The target was a NUDIX domain-containing protein from Pseudomonadota, possibly one domain of a longer chain.

Target sequence: MPIPAFLAAIRQKIGHELVLVPTVVVLVRAPDGRILIVHDLDADTWTLPGGIIEPGETPADAAVREVWEEAGILVKLNRIAGIVGGPGCETSYRNGDKIAWVATVFDATAEDVRTTADGHEIKDAKFVSTGELASIPMRADAKRFLSMAQEPAVGARFEPASWRPPHQPT

The site centered on a target helix bearing D61, V64, R65, W68 and E69. Around it lay the target's loops at E54–G56, G72–V75 and D112–D118, and an N-terminal helix with A5, A8 and A9. The binder was a helical miniprotein of 72 residues.

Starting binder: MDDEAREILLEAQRLYFRAKARGPEFTEEERQAVRSALMALLRAWLEHGPHSPETEQALEDFRRIVREQLSR

Backbone model:
Amino acid sequence: MPIPAFLAAIRQKIGHELVLVPTVVVLVRAPDGRILIVHDLDADTWTLPGGIIEPGETPADAAVREVWEEAGILVKLNRIAGIVGGPGCETSYRNGDKIAWVATVFDATAEDVRTTADGHEIKDAKFVSTGELASIPMRADAKRFLSMAQEPAVGARFEPASWRPPHQPT
Amino acid sequence: MDDEAREILLEAQRLYFRAKARGPEFTEEERQAVRSALMALLRAWLEHGPHSPETEQALEDFRRIVREQLSR
């Protein structure tokens, strides 16, 4: 996947240094409960639709744009299912570029399920049942994202803080 | 969705990808203008349907902005 133009400009100044970027991931449901997945051509793996938020773009607009861009699917965003960042939330690209990401995970619905993969960055896009999903090799972080939508009555999910202040002697 | 609506969606996708491929040639403000026009189109489509006057206007605005940039 080509990097966004704003990031390419930054890369000219910083090379391959690690950059922390905001992203979106979108859990798109069909009315029958199937989940939208996309096949990333460069990574050669199935994943959830999503990407880097562009300058001047809200996270919600980025979520709608990325699903449409990658799969030709128009979505209604229902809620933020969670936020994911920190250890293991990094991507290394073939050219040596590195990002650490913080993903806002959206829960969304689509009424029309006819996909059109972009043919440039996304090899294929389809809705699959949860049963089929169990047998599809997915990008390693997909299980975490999928679990966030299972109990929508619980608010947006996040990993609890583990930091504690230094112990003070009595 | 009907065949005409689907052709509009595919046209918009093709135009957007052409603009995105040339993104490094434009300023960030110019890239944001394309994204804003796209989001106006998608919003009108979702709220009013593909054949509404709102969607037709947003589509014309999107086409104009993208084609003006691509002609440079």
């Amino acid at each position: 996947m080509p990097i966004p133009a704003f990031l390419a400009a930054i890369r000219q100044k910083i090379g391959h240094e690690l950059v922390l970027v905001p992203t979106v991931v979108v859990l798109v449901r069909a009315p029958d409960g199937r989940i939208l997945i996309v096949h990333d051509l460069d990574a050669d793996t199935w994943t959830l639709p999503g990407g880097i938020i562009e300058p001047g773009e809200t996270p919600a607009d980025a979520a709608v744009r990325e699903v449409w861009e990658e799969a030709g699917i128009l979505v209604k965003l229902n809620r933020i299912a969670g936020i994911v960042g920190g250890p293991g939330c990094e991507t290394s690209y073939r050219n040596g570029d590195k990002i650490a990401w913080v993903a806002t995970v959206f829960d969304a619905t689509a009424e029309d399920v006819r996909t059109t993969a972009d043919g440039h960055e996304i090899k294929d896009a389809k809705f699959v049942s949860t049963g089929e999903l169990a047998s599809i090799p997915m990008r390693a972080d997909a299980k975490r994202f999928l679990s966030m939508a299972q109990e929508p009555a619980v608010g947006a999910r996040f990993e609890p803080a583990s930091w504690r202040p230094p112990h003070q002697p009595t | 969705m009907d065949d005409e609506a689907r052709e509009i969606l595919l046209e918009a996708q093709r135009l957007y990808f052409r603009a995105k491929a040339r993104g490094p040639e434009f300023t960030e403000e110019e890239r944001q203008a394309v994204r804003s026009a796209l989001m106006a189109l998608l919003r009108a489509w979702l709220e009013h349907g593909p054949h509404s006057p709102e969607t037709e206007q947003a589509l014309e605005d999107f086409r104009r902005i993208v084609r003006e940039q691509l002609s440079r």

All structures and outcomes were computed, not measured. Each mutant was compared with the template, the best design up to that point.

## Mutant 1: M1->E and R31->H

Binder M1 lay against target D112 and made backbone hydrogen bonds to D112 and R114, while binder R31 touched target A5. In the predictions, the pair appeared to compromise binding, and it was dropped. H31 still reached A5, but E1 only grazed its partners. Lost terminal hydrogen bonds may have mattered, though neither edit was tested alone.

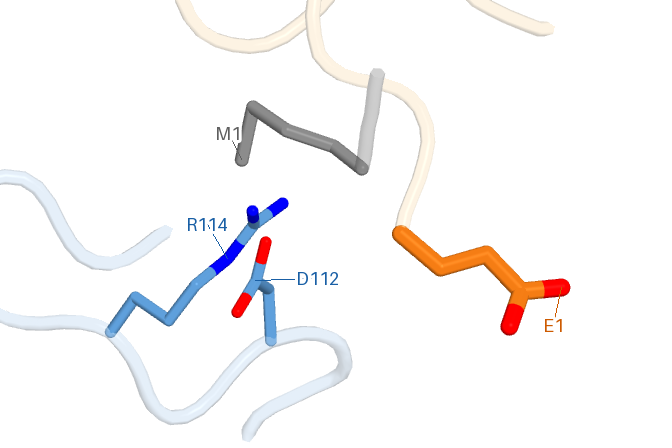
M1->E near target D112 and R114, with the old side chain gray, the new one orange and target residues blue. Each close-up shows one of several predicted models, with close polar atoms joined by dashes; the text follows the consensus of the predictions, so the two can differ.

## Mutant 2: Q32->W and R43->K

Binder Q32 hydrogen-bonded to the backbone of target P55, and binder R43 formed a salt bridge with target D61. Introducing both edits left the predicted affinity about the same, and the template stayed. W32 rested on target P55 and G56, perhaps offsetting the lost hydrogen bond, while K43 preserved the charge and the bridge.

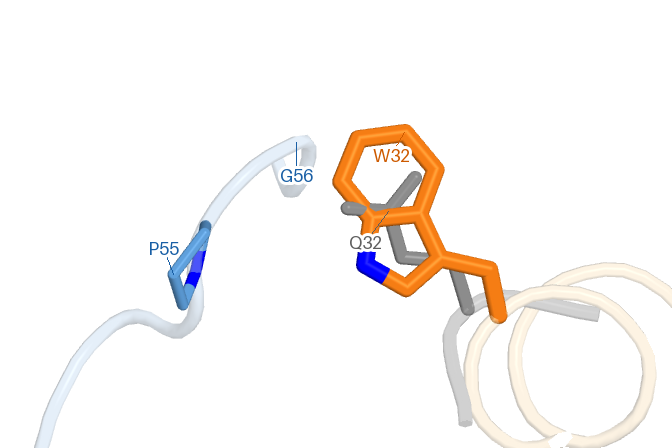
Q32->W beside target P55 and G56.

## Mutant 3: K20->E and R35->K

Binder K20 formed salt bridges with target E69 and E121. Binder R35 bridged to target E54 and hydrogen-bonded to the P55 backbone. The computed change in binding was a decrease, so neither edit was kept. E20 lost both bridges and sat near the like charge of E54. K35 retained its bridge but lost the hydrogen bond and approached the positive target R65. Either mismatch could have contributed.

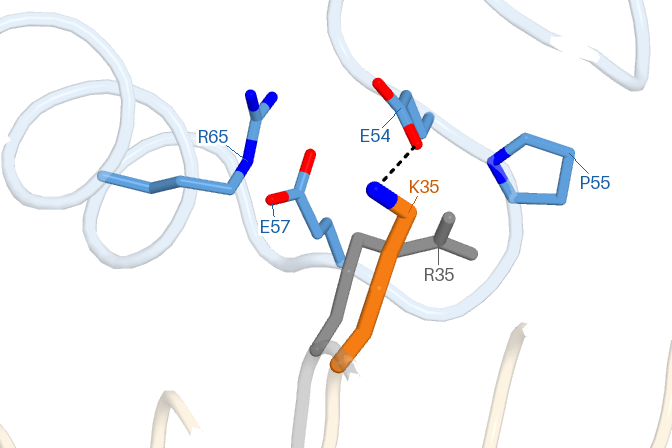
R35->K among target E54, P55, E57 and R65.

## Mutant 4: Q13->L

Binder Q13 lay on target W68 and hydrogen-bonded to the backbone of target T116. With this edit, the modelled interaction was severely undermined, and the mutant was discarded. No reliable bound arrangement emerged, so its contacts could not be read. Leucine's side chain cannot donate hydrogen bonds, which suggested that this position needed a donor for the target's backbone.

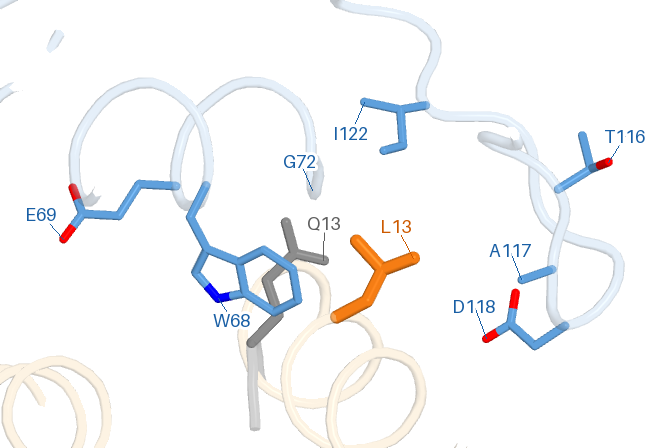
Q13->L with target W68, E69, G72 and T116 among the surrounding residues.

## Mutant 5: A12->V and Y16->L

Binder A12 hardly reached target W68, whereas binder Y16 rested on W68 and E69 and hydrogen-bonded to E69. The pair was predicted to compromise binding greatly and was rejected. Both new side chains touched W68, but L16 lacked the hydrogen bond, and binder F17 and K20 lost packing against E69. Removing the tyrosine or crowding in the valine may have unsettled this patch.

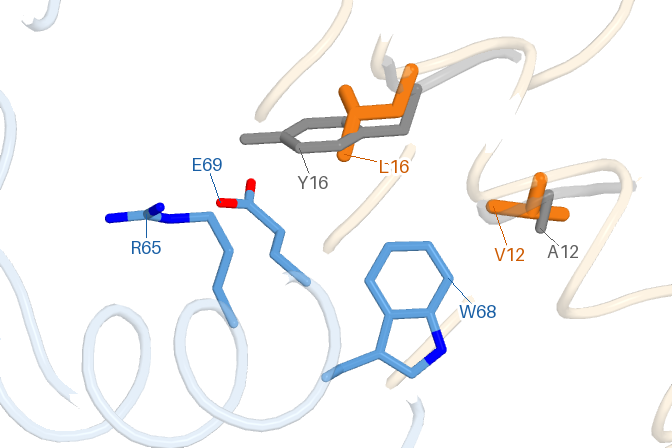
Y16->L and A12->V beside target R65, W68 and E69.

## Mutant 6: L42->Y

Binder L42 sat against target W68 and L74. Introducing tyrosine decreased the predicted affinity, and leucine was retained. Y42 touched target V64 and L74 and hydrogen-bonded to the V75 backbone, but both it and binder L9 lost contact with W68. The larger, more polar ring probably fitted this hydrophobic patch less well, despite the added bond.

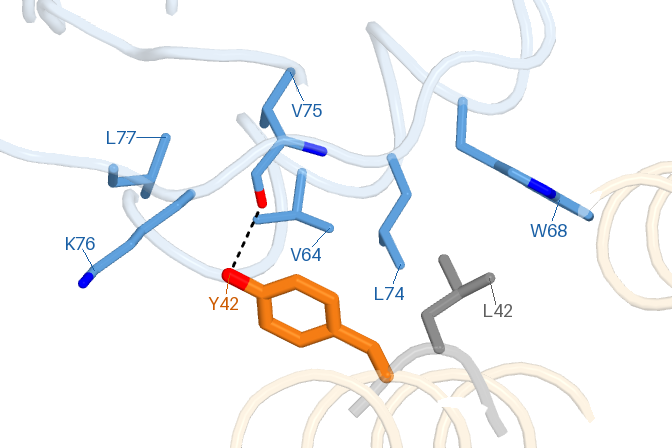
L42->Y among target V64, W68, L74 and V75.

## Mutant 7: A12->V and R35->N

Binder A12 sat at the fringe of target W68, and binder R35 held target E54 and the P55 backbone. The computed change in binding was a large decrease, and the template stood. V12 met W68, but the short, neutral N35 scarcely reached the target, and binder R31 left target A5 to take over the arginine's bonds. Losing R35 was a plausible cause, but A12->V had also been in mutant 5 and could have shared the blame.

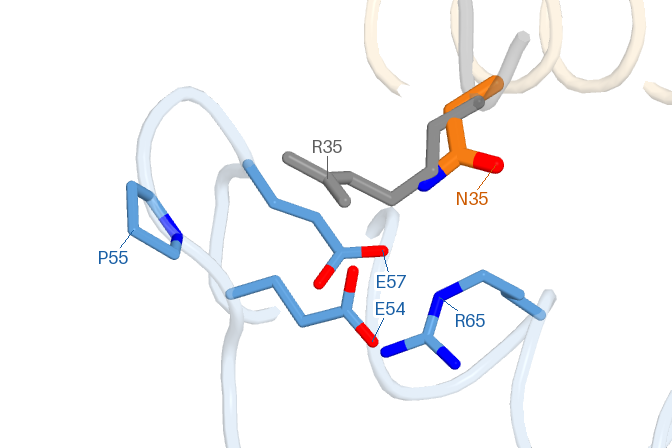
R35->N near target E54, P55, E57 and R65.

## Mutant 8: P24->L and Q69->L

Binder P24 only brushed target A5, and binder Q69, in the third helix, had no lasting target contact. With these edits, the modelled interaction was reinforced, and this mutant became the template. L24 spread across target A5, A8 and A9, while L69 stayed off the interface. Covering those small nonpolar side chains was the likelier explanation, although an indirect effect of L69 could not be excluded.

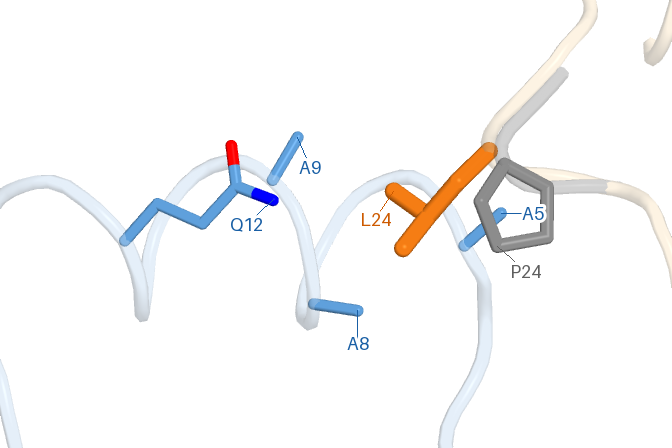
P24->L against target A5, A8, A9 and Q12.

## Mutant 9: Q32->R

In the new template, binder Q32 leaned on target P55. In the predictions, the edit appeared to be neutral, and it was not adopted. R32 also leaned on P55 and formed no salt bridge, so its charge apparently added little.

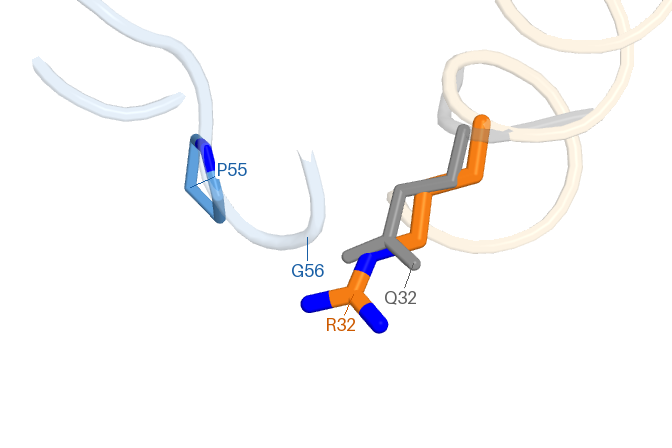
Q32->R beside target P55 and G56.

## Mutant 10: Q13->R

Binder Q13 touched target W68 and hydrogen-bonded to the backbones of target E69 and T116. Introducing arginine increased the predicted affinity, and the edit was carried forward. R13 kept those bonds, added one to the backbone of target A117, and lay along W68, E69 and G72. Binder Y16 also regained its hydrogen bond to E69. A longer side chain with more donors probably suited the carbonyls where the target's helix ended, consistent with the result for leucine.

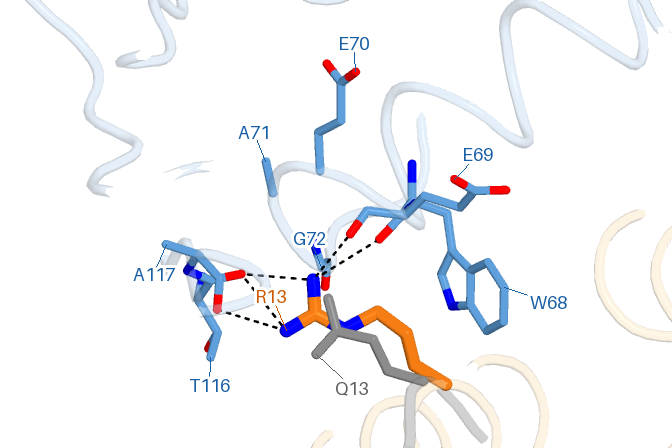
Q13->R among target W68, E69, G72, T116 and A117.

## Mutant 11: R6->P

Binder R6 hydrogen-bonded to target T116 and the backbone of target R114, and lay against R114 despite their like charges. The computed change in binding was a decrease, so R6 stayed. P6 barely reached R114, and binder M1 lost its backbone bond to that residue. The hydrogen bonds had presumably outweighed the repulsion, and proline may also have disturbed the binder's first helix.

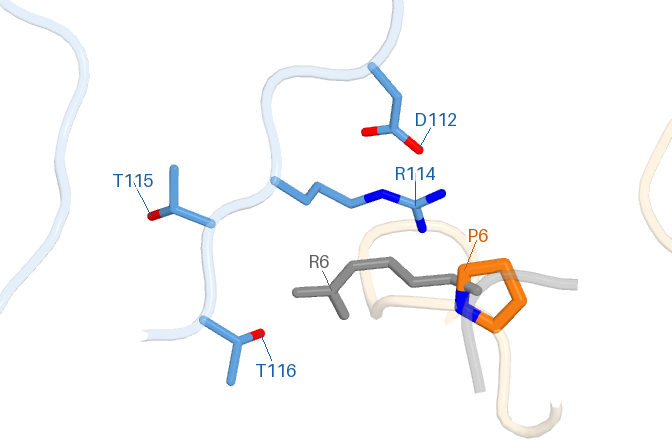
R6->P near target D112, R114, T115 and T116.

## Mutant 12: M39->A

Binder M39 rested on target D61 and V64. With alanine there, the modelled interaction was reinforced, and the mutant became the template. A39 touched only D61, while binder L42 and L46 gained contact with V64. Removing bulk may have let the binder's second helix settle closer to the hydrophobic patch.

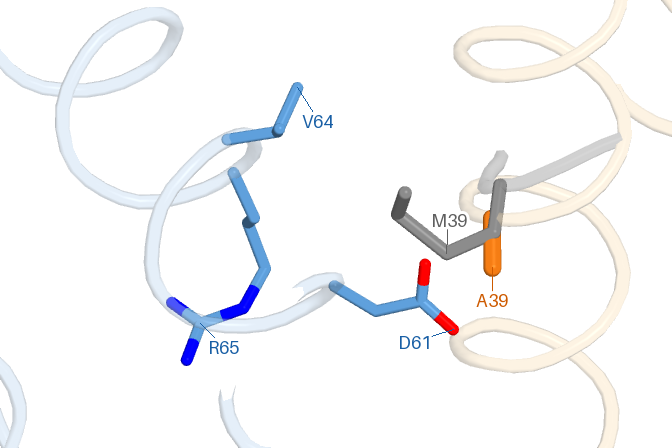
M39->A beside target D61, V64 and R65.

## Mutant 13: G23->A

Binder G23 made only glancing contact with target A5. The edit appeared neutral for predicted binding and was left out. A23 came no more firmly against A5, so the added methyl group apparently found little to cover.

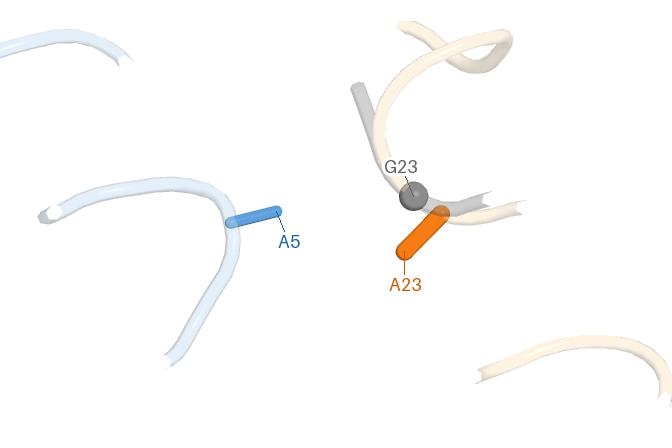
G23->A near target A5.

## Mutant 14: Q32->R

In this template, binder Q32 only skimmed target P55 and G56. Introducing arginine again left the predicted affinity about the same, and glutamine remained. R32 rested on G56 without finding a charged partner, as might be expected of a tolerant position at the rim.

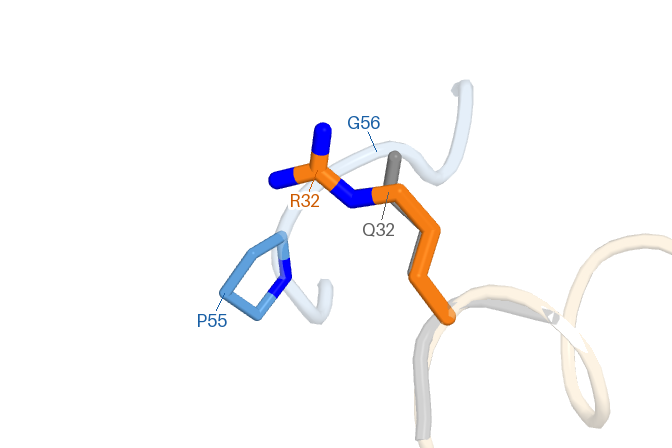
Q32->R next to target P55 and G56.

## Mutant 15: F17->I

Binder F17 lay against target E69 and D118. The computed change in binding was negligible, and the template was kept. I17 touched both only lightly, and binder Y16 lost its hydrogen bond to E69. Binder R13 gained contact with D118 and a bond to the backbone of target E70, which may have compensated.

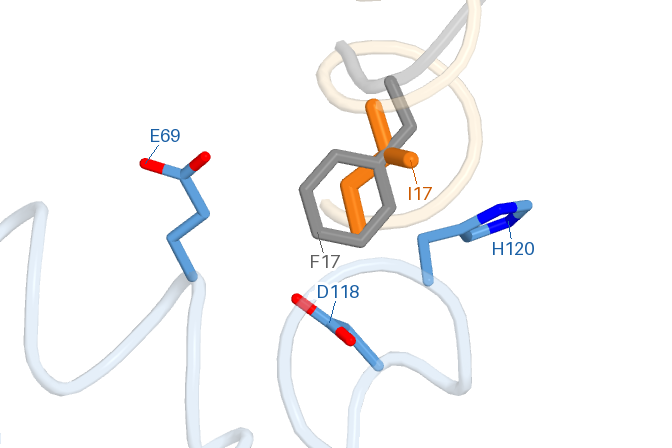
F17->I near target E69, D118 and H120.

## The final design

The best design was mutant 12, which carried Q13->R, P24->L, M39->A and Q69->L. It was predicted to bind far better than the starting design, and its interface was modelled with confidence.

Final binder: MDDEAREILLEARRLYFRAKARGLEFTEEERQAVRSALAALLRAWLEHGPHSPETEQALEDFRRIVRELLSR

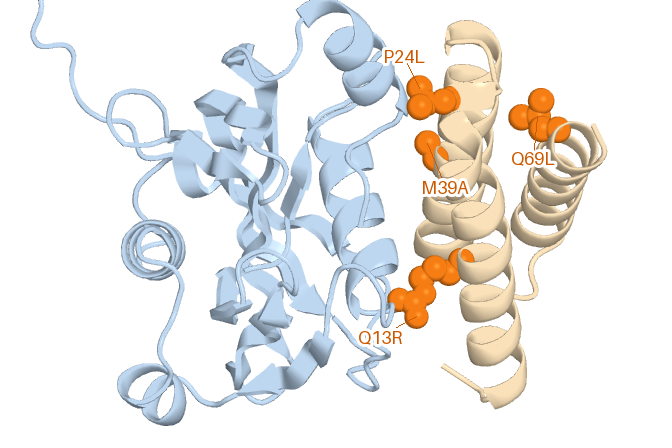
The final complex, with the target pale blue, the binder pale orange and side chains that differ from the start shown as orange spheres.

## What the predictions favored

The predictions favored a nonpolar core around target V64, W68 and L74, covered by binder L9, L38, L42, W45 and L46. Leucine suited binder position 42 better than tyrosine, and alanine suited position 39 better than methionine. Leucine at binder position 24, over the target's N-terminal alanines, also looked useful, though it was tested only with Q69->L.

Around that core, the favored side chains were long hydrogen-bond donors: arginine at binder position 13 for the backbone near target E69 and T116, and at position 6 for the R114–T116 loop. Positive residues at binder positions 20, 35 and 43 matched target E69, E54 and D61, and binder Y16 spanned target W68 and E69, although the evidence for these came from paired edits. Binder positions 17, 23 and 32 tolerated the substitutions tried.

The clearest things to avoid were leucine at binder position 13, proline at 6 and tyrosine at 42. The predictions also disfavored pairs that replaced binder M1, Y16, K20 or R35, including both pairs that put valine at position 12.